Mutations in a nanobody designed against a nuclear transport factor 2 family protein

Target, a nuclear transport factor 2 family protein from Bacteroidota: MTNKLITTAYNAFNARDIDAALATMTPNVRWPKAWEGDFVTGYDEIRDYWTRQWSEINPKVDPETITQLPNGRTEVTVHQVVKDLAGSIVFDGYVKHIFTITDNRIAAMEIAQIPENADL

Starting nanobody (numbered sequentially, not by an antibody scheme): QVQLQESGGGLVQAGGSLTLSCAVSGLKFRLYTIGWFRQAPGKEREFVAAIQGYLGFTYYTDSVKGRFTISRDNAKNTVFLQMNSLKPEDTAVYYCAAVRSRGRDEYFDESDFDYWGQGTQVTVSS

Predicted structure:
Amino acid sequence: MTNKLITTAYNAFNARDIDAALATMTPNVRWPKAWEGDFVTGYDEIRDYWTRQWSEINPKVDPETITQLPNGRTEVTVHQVVKDLAGSIVFDGYVKHIFTITDNRIAAMEIAQIPENADL
Amino acid sequence: QVQLQESGGGLVQAGGSLTLSCAVSGLKFRLYTIGWFRQAPGKEREFVAAIQGYLGFTYYTDSVKGRFTISRDNAKNTVFLQMNSLKPEDTAVYYCAAVRSRGRDEYFDESDFDYWGQGTQVTVSS
């Protein structure tokens, strides 16, 4: 149920199927602008942001684990590979996506850094 | 032409604070990891902090964790280093540097950074 909702959203994003991705979300969904910073709210702002983002970079987001959190949120460990349009790597790493689910739809997402050997 | 220009250095007493700025021009700012390095007299230049261009993830050397905060303003093409609780051992010339992101962890090796600022002196008196 929740796992299928979330995997549907990632599959739609990777396929650039904006309508299918937005169908997994509430109308007032809050979404981070990973490429630009800050956040957007609602379907129209997400569509505009993703269209702009894909004119500059080509992200691929692969969920690997999905974990239910005690506060009704869902944590996803994601392998994210982002290339520029020439194919050069901009980011290749693991991140946490934390989803807030309301009425079987995504109401919010936030991105968190996974602690790694950043002090090397 | 790529330019990195540091500012905000100066003299401060131990326990004090400074904010360094790095203004970046001539590159597509969002594609670059920006780092701060420092060099004390008679020592090798060492990594201090970095901020990744895509997701804004931050990295710190152990000696500055909890005291320094790196941030970026993509609208202004500027990176900031907020330095709190300064110690005499933080005295150094601080350099900002930029590298085109090519993968994880490469932004901690100064030899991978392609562009460098002129440096700004930070002096912490006891």

All structures and binding outcomes described here were predicted by computation, and none was measured in an assay.

1. The first candidate carried L55K/F57I/S101Q. In CDR2, L55 had packed against target A34, F91 and I111, and F57 against target F91, V95, I111, A112 and Q113; S101 in CDR3 had grazed target I89 and V90. According to the structural model, the mutations greatly decreased binding, and the starting design remained the template. The candidate could not be placed reliably on the target. A charge in a nonpolar patch was a plausible cause, although no mutation was isolated.

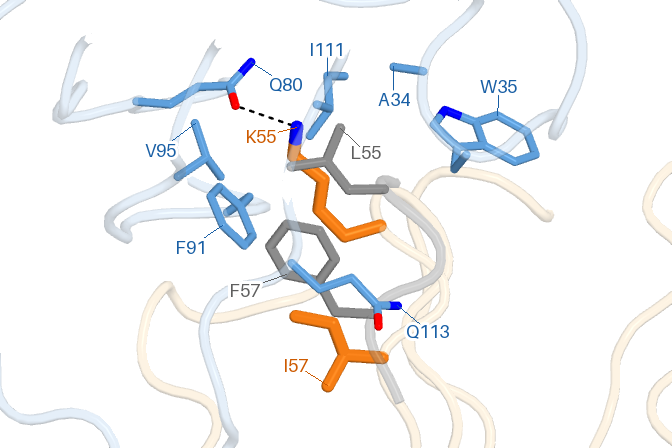
L55K/F57I near target A34, F91, V95 and I111, with old side chains gray, new ones orange and target residues blue. In every panel, a dashed line is a polar contact in that particular model; a bond that most other predictions lack is treated as absent in the text.

2. S101L alone enlarged the serine bordering target I89 and V90. Predicted binding remained comparable, and the template was kept. The leucine packed against target V90, but binder R100 lost its hydrogen bond to the target I89 backbone, so gain and loss may have cancelled.

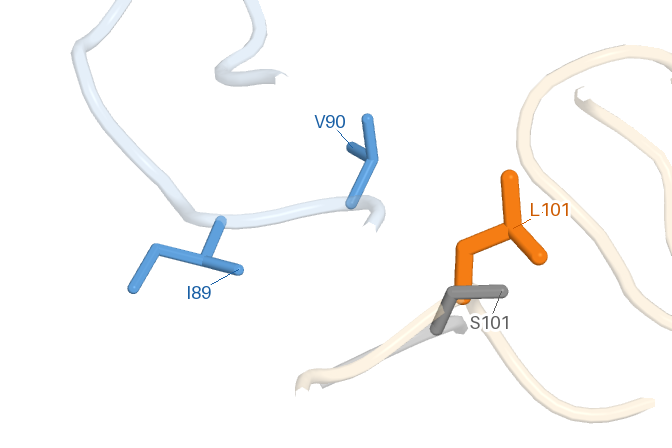
S101L beside target I89 and V90.

3. D105G removed a CDR3 carboxylate that had only brushed target L120. This seemed to leave predicted affinity where it was, and the mutation was not retained. The glycine made no persistent contact, and the aspartate had probably contributed little.

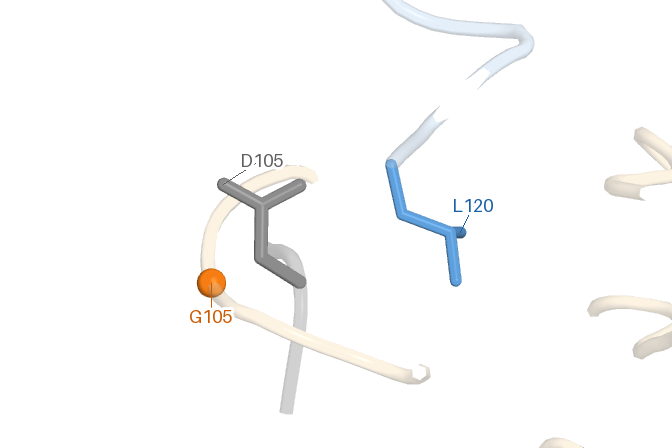
D105G beside target L120.

4. R100K replaced a CDR3 arginine that formed a salt bridge with target D84 and a hydrogen bond to the target I89 backbone. In the model, binding was essentially unaffected, and the template stood. Lysine kept the salt bridge and packed on target V90, although the I89 bond was lost, as were the contacts of binder F57 with target I111 and binder T58 with target Q113. Either cation apparently suited the target's aspartate.

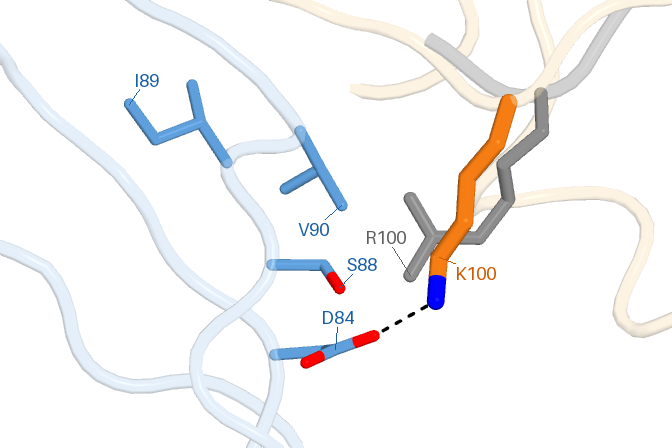
R100K with target D84, S88, I89 and V90.

5. L55F/F57I/R104A altered both CDR2 residues lying against target F91 and I111, along with a CDR3 arginine that packed on target D92 and G93 and held D92 by a salt bridge and a backbone hydrogen bond. Predicted binding deteriorated, and the candidate was dropped. No dependable bound structure emerged, so poorer nonpolar fit could not be distinguished from loss of the charge pair.

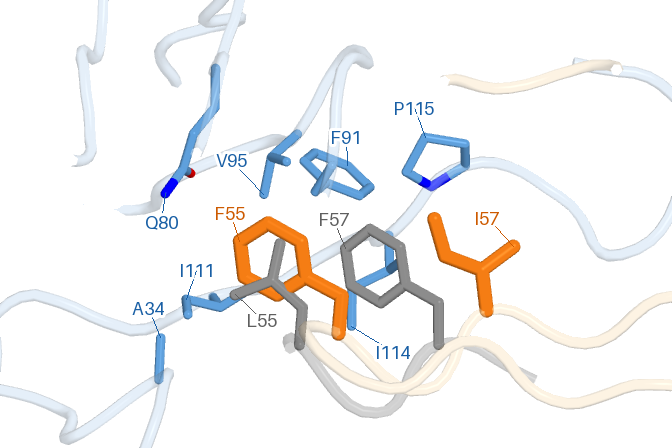
L55F/F57I near target A34, F91, V95 and I111.

6. F57L exchanged the ring lying across target F91, V95, I111, A112 and Q113 for a smaller aliphatic group. Computed affinity appeared to stay where it was, and F57 was kept. Leucine still reached target F91, V95 and Q113, while binder R30 gained packing on target E36. Partial nonpolar coverage of this surface seemed sufficient.

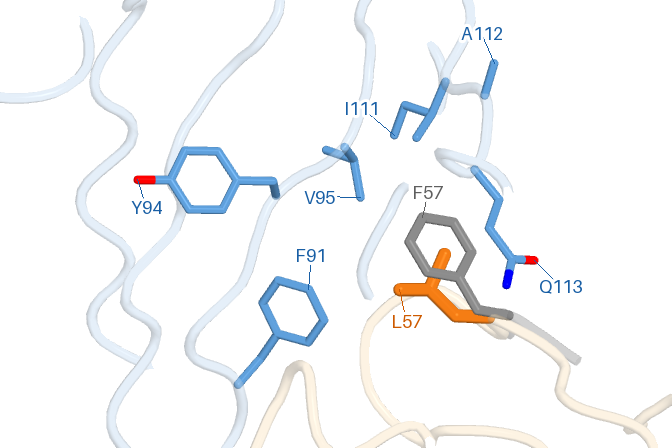
F57L against target F91, V95, I111, A112 and Q113.

7. F57Y added a hydroxyl to the same ring. According to the structural model, this decreased binding, and the template was unchanged. The binding geometry was uncertain, but the hydroxyl may have been crowded, or stripped of water without finding a partner, on a surface that accepted phenylalanine and leucine.

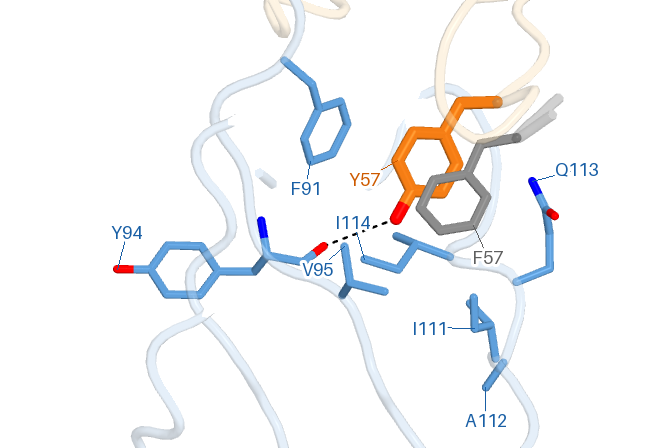
F57Y near target F91, V95, I111 and Q113.

8. Q52I/G53I/Y59F made CDR2 more hydrophobic. Q52 had packed on target F91, G53 had lacked a stable contact, and Y59 had skimmed target Q113 and A118. Predicted binding improved, and this candidate became the template. I52 packed on target F91, I53 made no lasting contact, and F59 stayed peripheral. Binder L55 lost its packing on target A34 and I111, and binder R100 its bond to target I89. Isoleucine may have suited the target's aromatic ring better than an amide did, but the contacts did not clearly explain the gain, and no single mutation could be credited.

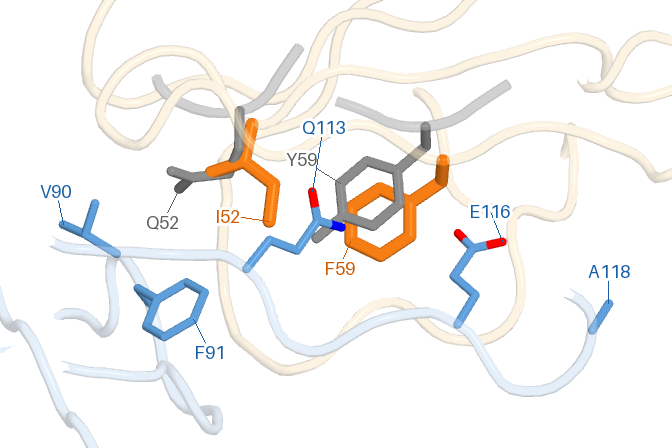
Q52I/Y59F with target V90, F91, Q113 and A118.

9. L55E put a carboxylate in place of the leucine resting on target F91. It appeared to leave predicted affinity far lower, and L55 was kept. No trustworthy complex was obtained. The likely reason was the cost of burying a charge against a nonpolar surface, consistent with the earlier candidate containing L55K.

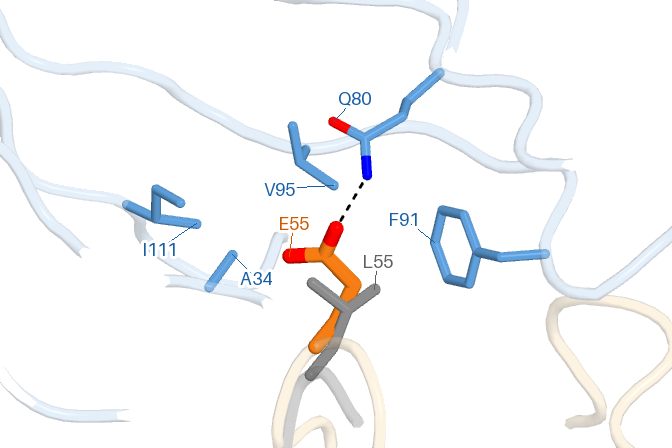
L55E near target A34, F91, V95 and I111.

10. Y54L replaced a CDR2 tyrosine that packed on target A34, W35, V82 and F91 and hydrogen-bonded to target Q80. In the model, the mutation increased binding, and it was carried forward. Leucine retained contact with target W35, V82 and F91, and binder F57 gained packing on F91. The hydrogen bond was apparently dispensable, and a smaller side chain may have let the loop settle better.

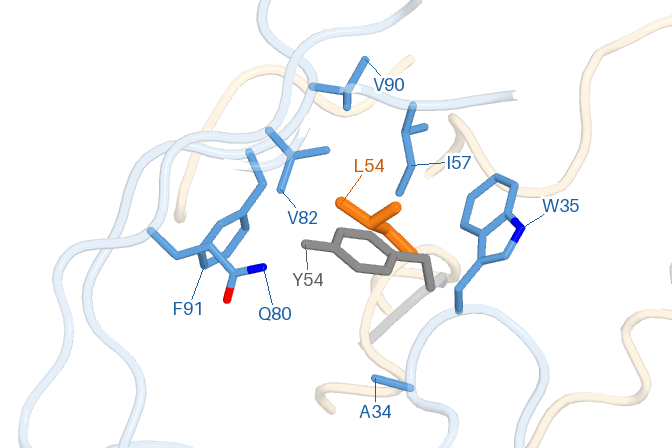
Y54L among target A34, W35, Q80, V82 and F91.

11. L54T/F59L/E106N changed that leucine, together with F59, which lightly touched target Q113, and E106 in CDR3, which had no regular partner. Computed binding deteriorated sharply, and the template was retained. T54 kept only target W35, L59 packed on target A118 and L120, and N106 grazed L120. A short polar residue at position 54 probably left target V82 and F91 less well covered, though the other mutations may have contributed.

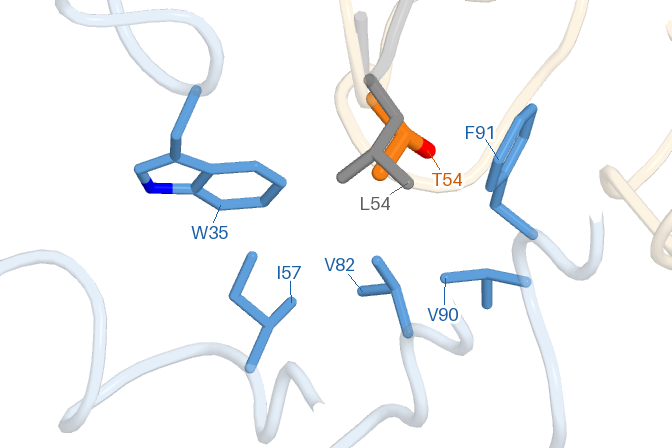
L54T near target W35, V82 and F91.

12. G103L added a side chain to a CDR3 glycine in marginal contact with target V90, F91 and D92. Predicted affinity seemed lower, and the glycine stayed. Leucine merely brushed target D92 and added no packing. The loop may have needed glycine's small size or backbone freedom.

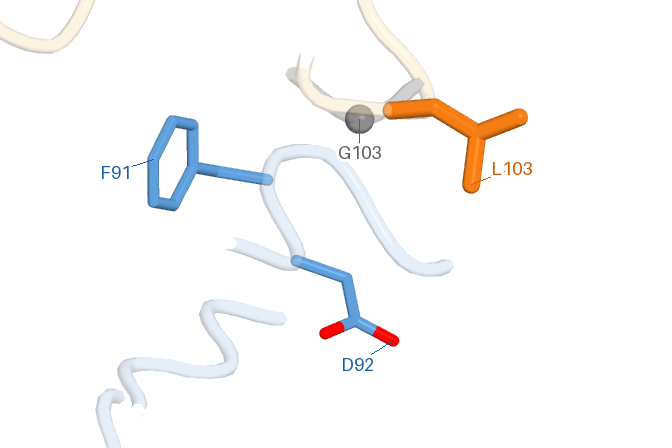
G103L beside target F91 and D92.

13. R104Y replaced an arginine that, in this template, packed on target Y94. According to the structural model, binding was about the same, and the mutation was not adopted. Tyrosine packed on target F91 and Q113 and hydrogen-bonded to the target I114 backbone. Binder R102 gained a backbone hydrogen bond with target D92, but binder F57 lost target F91, suggesting an even trade.

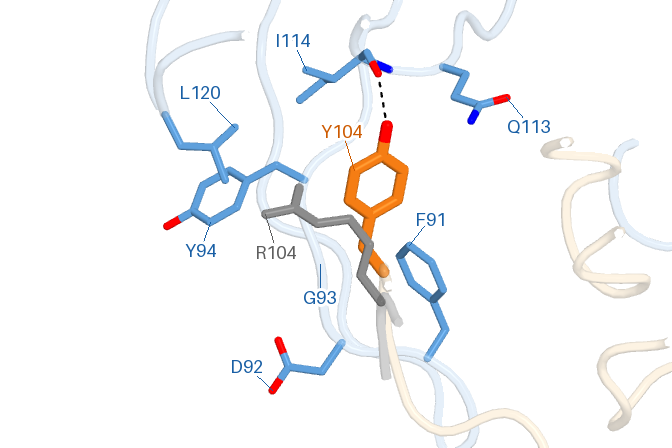
R104Y with target F91, Y94, Q113 and I114.

14. L31D placed an acid at a CDR1 position that packed on target V90. Predicted binding improved, and the candidate became the template. Aspartate still touched V90 but lay near the like charge of target D84, and binder L54 lost its packing on target W35 and F91. However, binder R30 gained a salt bridge with target E56, while in the nanobody framework R72 hydrogen-bonded to the target W35 backbone and N74 packed on W35. The benefit probably came from this rearrangement rather than from the aspartate's own contacts.

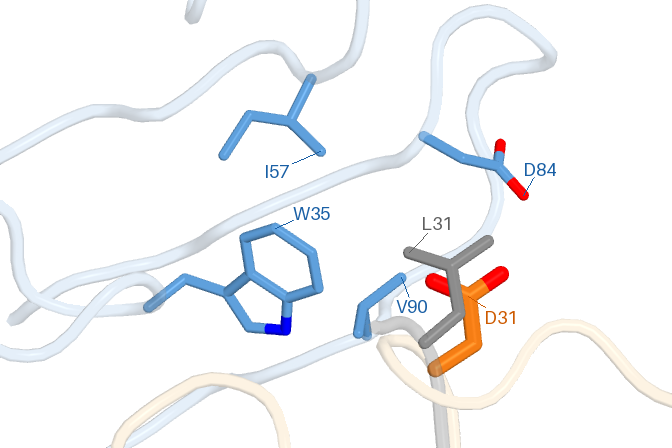
L31D near target W35, I57, D84 and V90.

15. D31F/L55P/F59Y changed the aspartate beside target D84 and V90, the leucine on target F91, and a ring skirting target Q113 and E116. The set appeared to leave computed affinity much lower and was discarded. F31 packed on target W35, I57, D84 and V90, P55 still met target F91, and Y59 remained peripheral. Binder L54 exchanged target V82 for W35, and binder R72 lost its hydrogen bonds to the target A34 and W35 backbone. The bulky ring may have displaced the framework, or proline may have distorted CDR2.

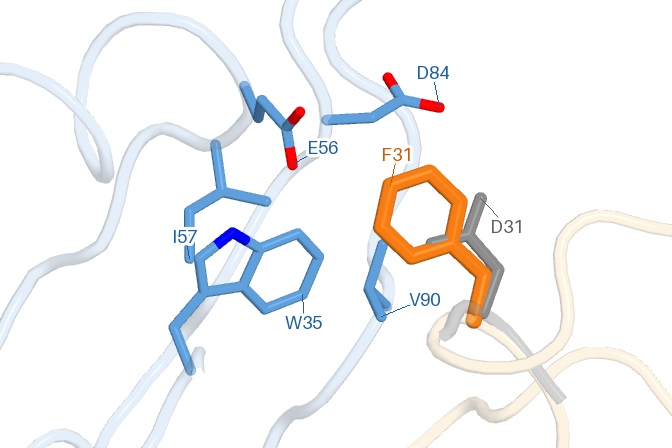
D31F among target W35, I57, D84 and V90.

16. D31Y/R100I/S101K replaced the same aspartate, the arginine bonded to target D84 and the I89 backbone, and the serine at the edge of target I89 and V90. In the model, binding decreased greatly, and the template stood. Y31 packed on target I57, D84 and V90 and hydrogen-bonded to the target E56 backbone. I100 packed only on target V90, and K101 stayed marginal. Losing the salt bridge was a plausible cause, as was an aromatic residue at position 31, but the effects were not separated.

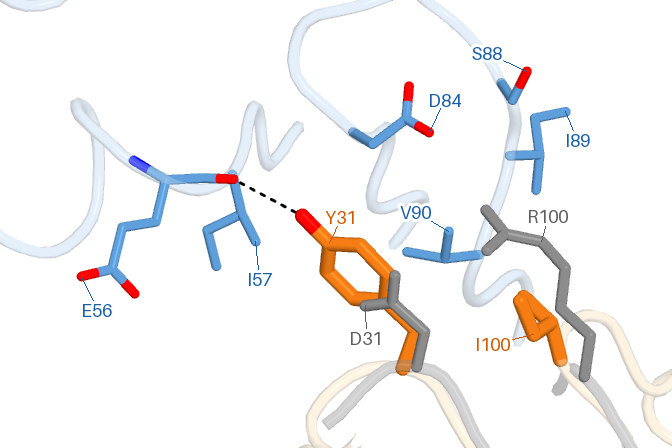
D31Y/R100I with target E56, I57, D84, I89 and V90.

The best design overall carried L31D/Q52I/G53I/Y54L/Y59F: QVQLQESGGGLVQAGGSLTLSCAVSGLKFRDYTIGWFRQAPGKEREFVAAIIILLGFTFYTDSVKGRFTISRDNAKNTVFLQMNSLKPEDTAVYYCAAVRSRGRDEYFDESDFDYWGQGTQVTVSS

It was predicted to bind far better than the starting nanobody, and its interface was modelled with moderate confidence.

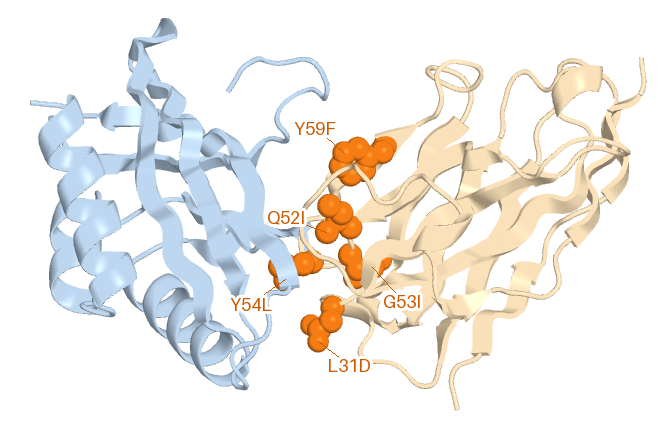
The whole final complex, with the target pale blue, the binder pale orange and side chains that differ from the start as orange spheres.

For this target, the predictions favored a nonpolar CDR2: I52 and L55 on target F91, I53 on target W35, L54 on target V82, and F57 across target V95 and I111 to Q113. Leucine was preferred to tyrosine at binder position 54, and either phenylalanine or leucine served at 57. Around this core, they favored binder cations facing target acids: R30 with E56, K65 with E116, and arginine or lysine at 100 with D84. Hydrogen bonds involving the backbone joined binder T58 to target Q113, binder R102 to target D92, and binder R72 and N74 to the target loop bearing W35. Aspartate was preferred to leucine at binder position 31, probably for indirect reasons.

The predictions disfavored an acid at binder position 55, tyrosine at 57 and leucine in place of G103. Lysine, phenylalanine or proline at 55, isoleucine at 57, threonine at 54, aromatics at 31 and loss of the cation at 100 were also suspect, but were seen only in combinations. Added contacts at binder positions 101 and 104 brought no predicted gain.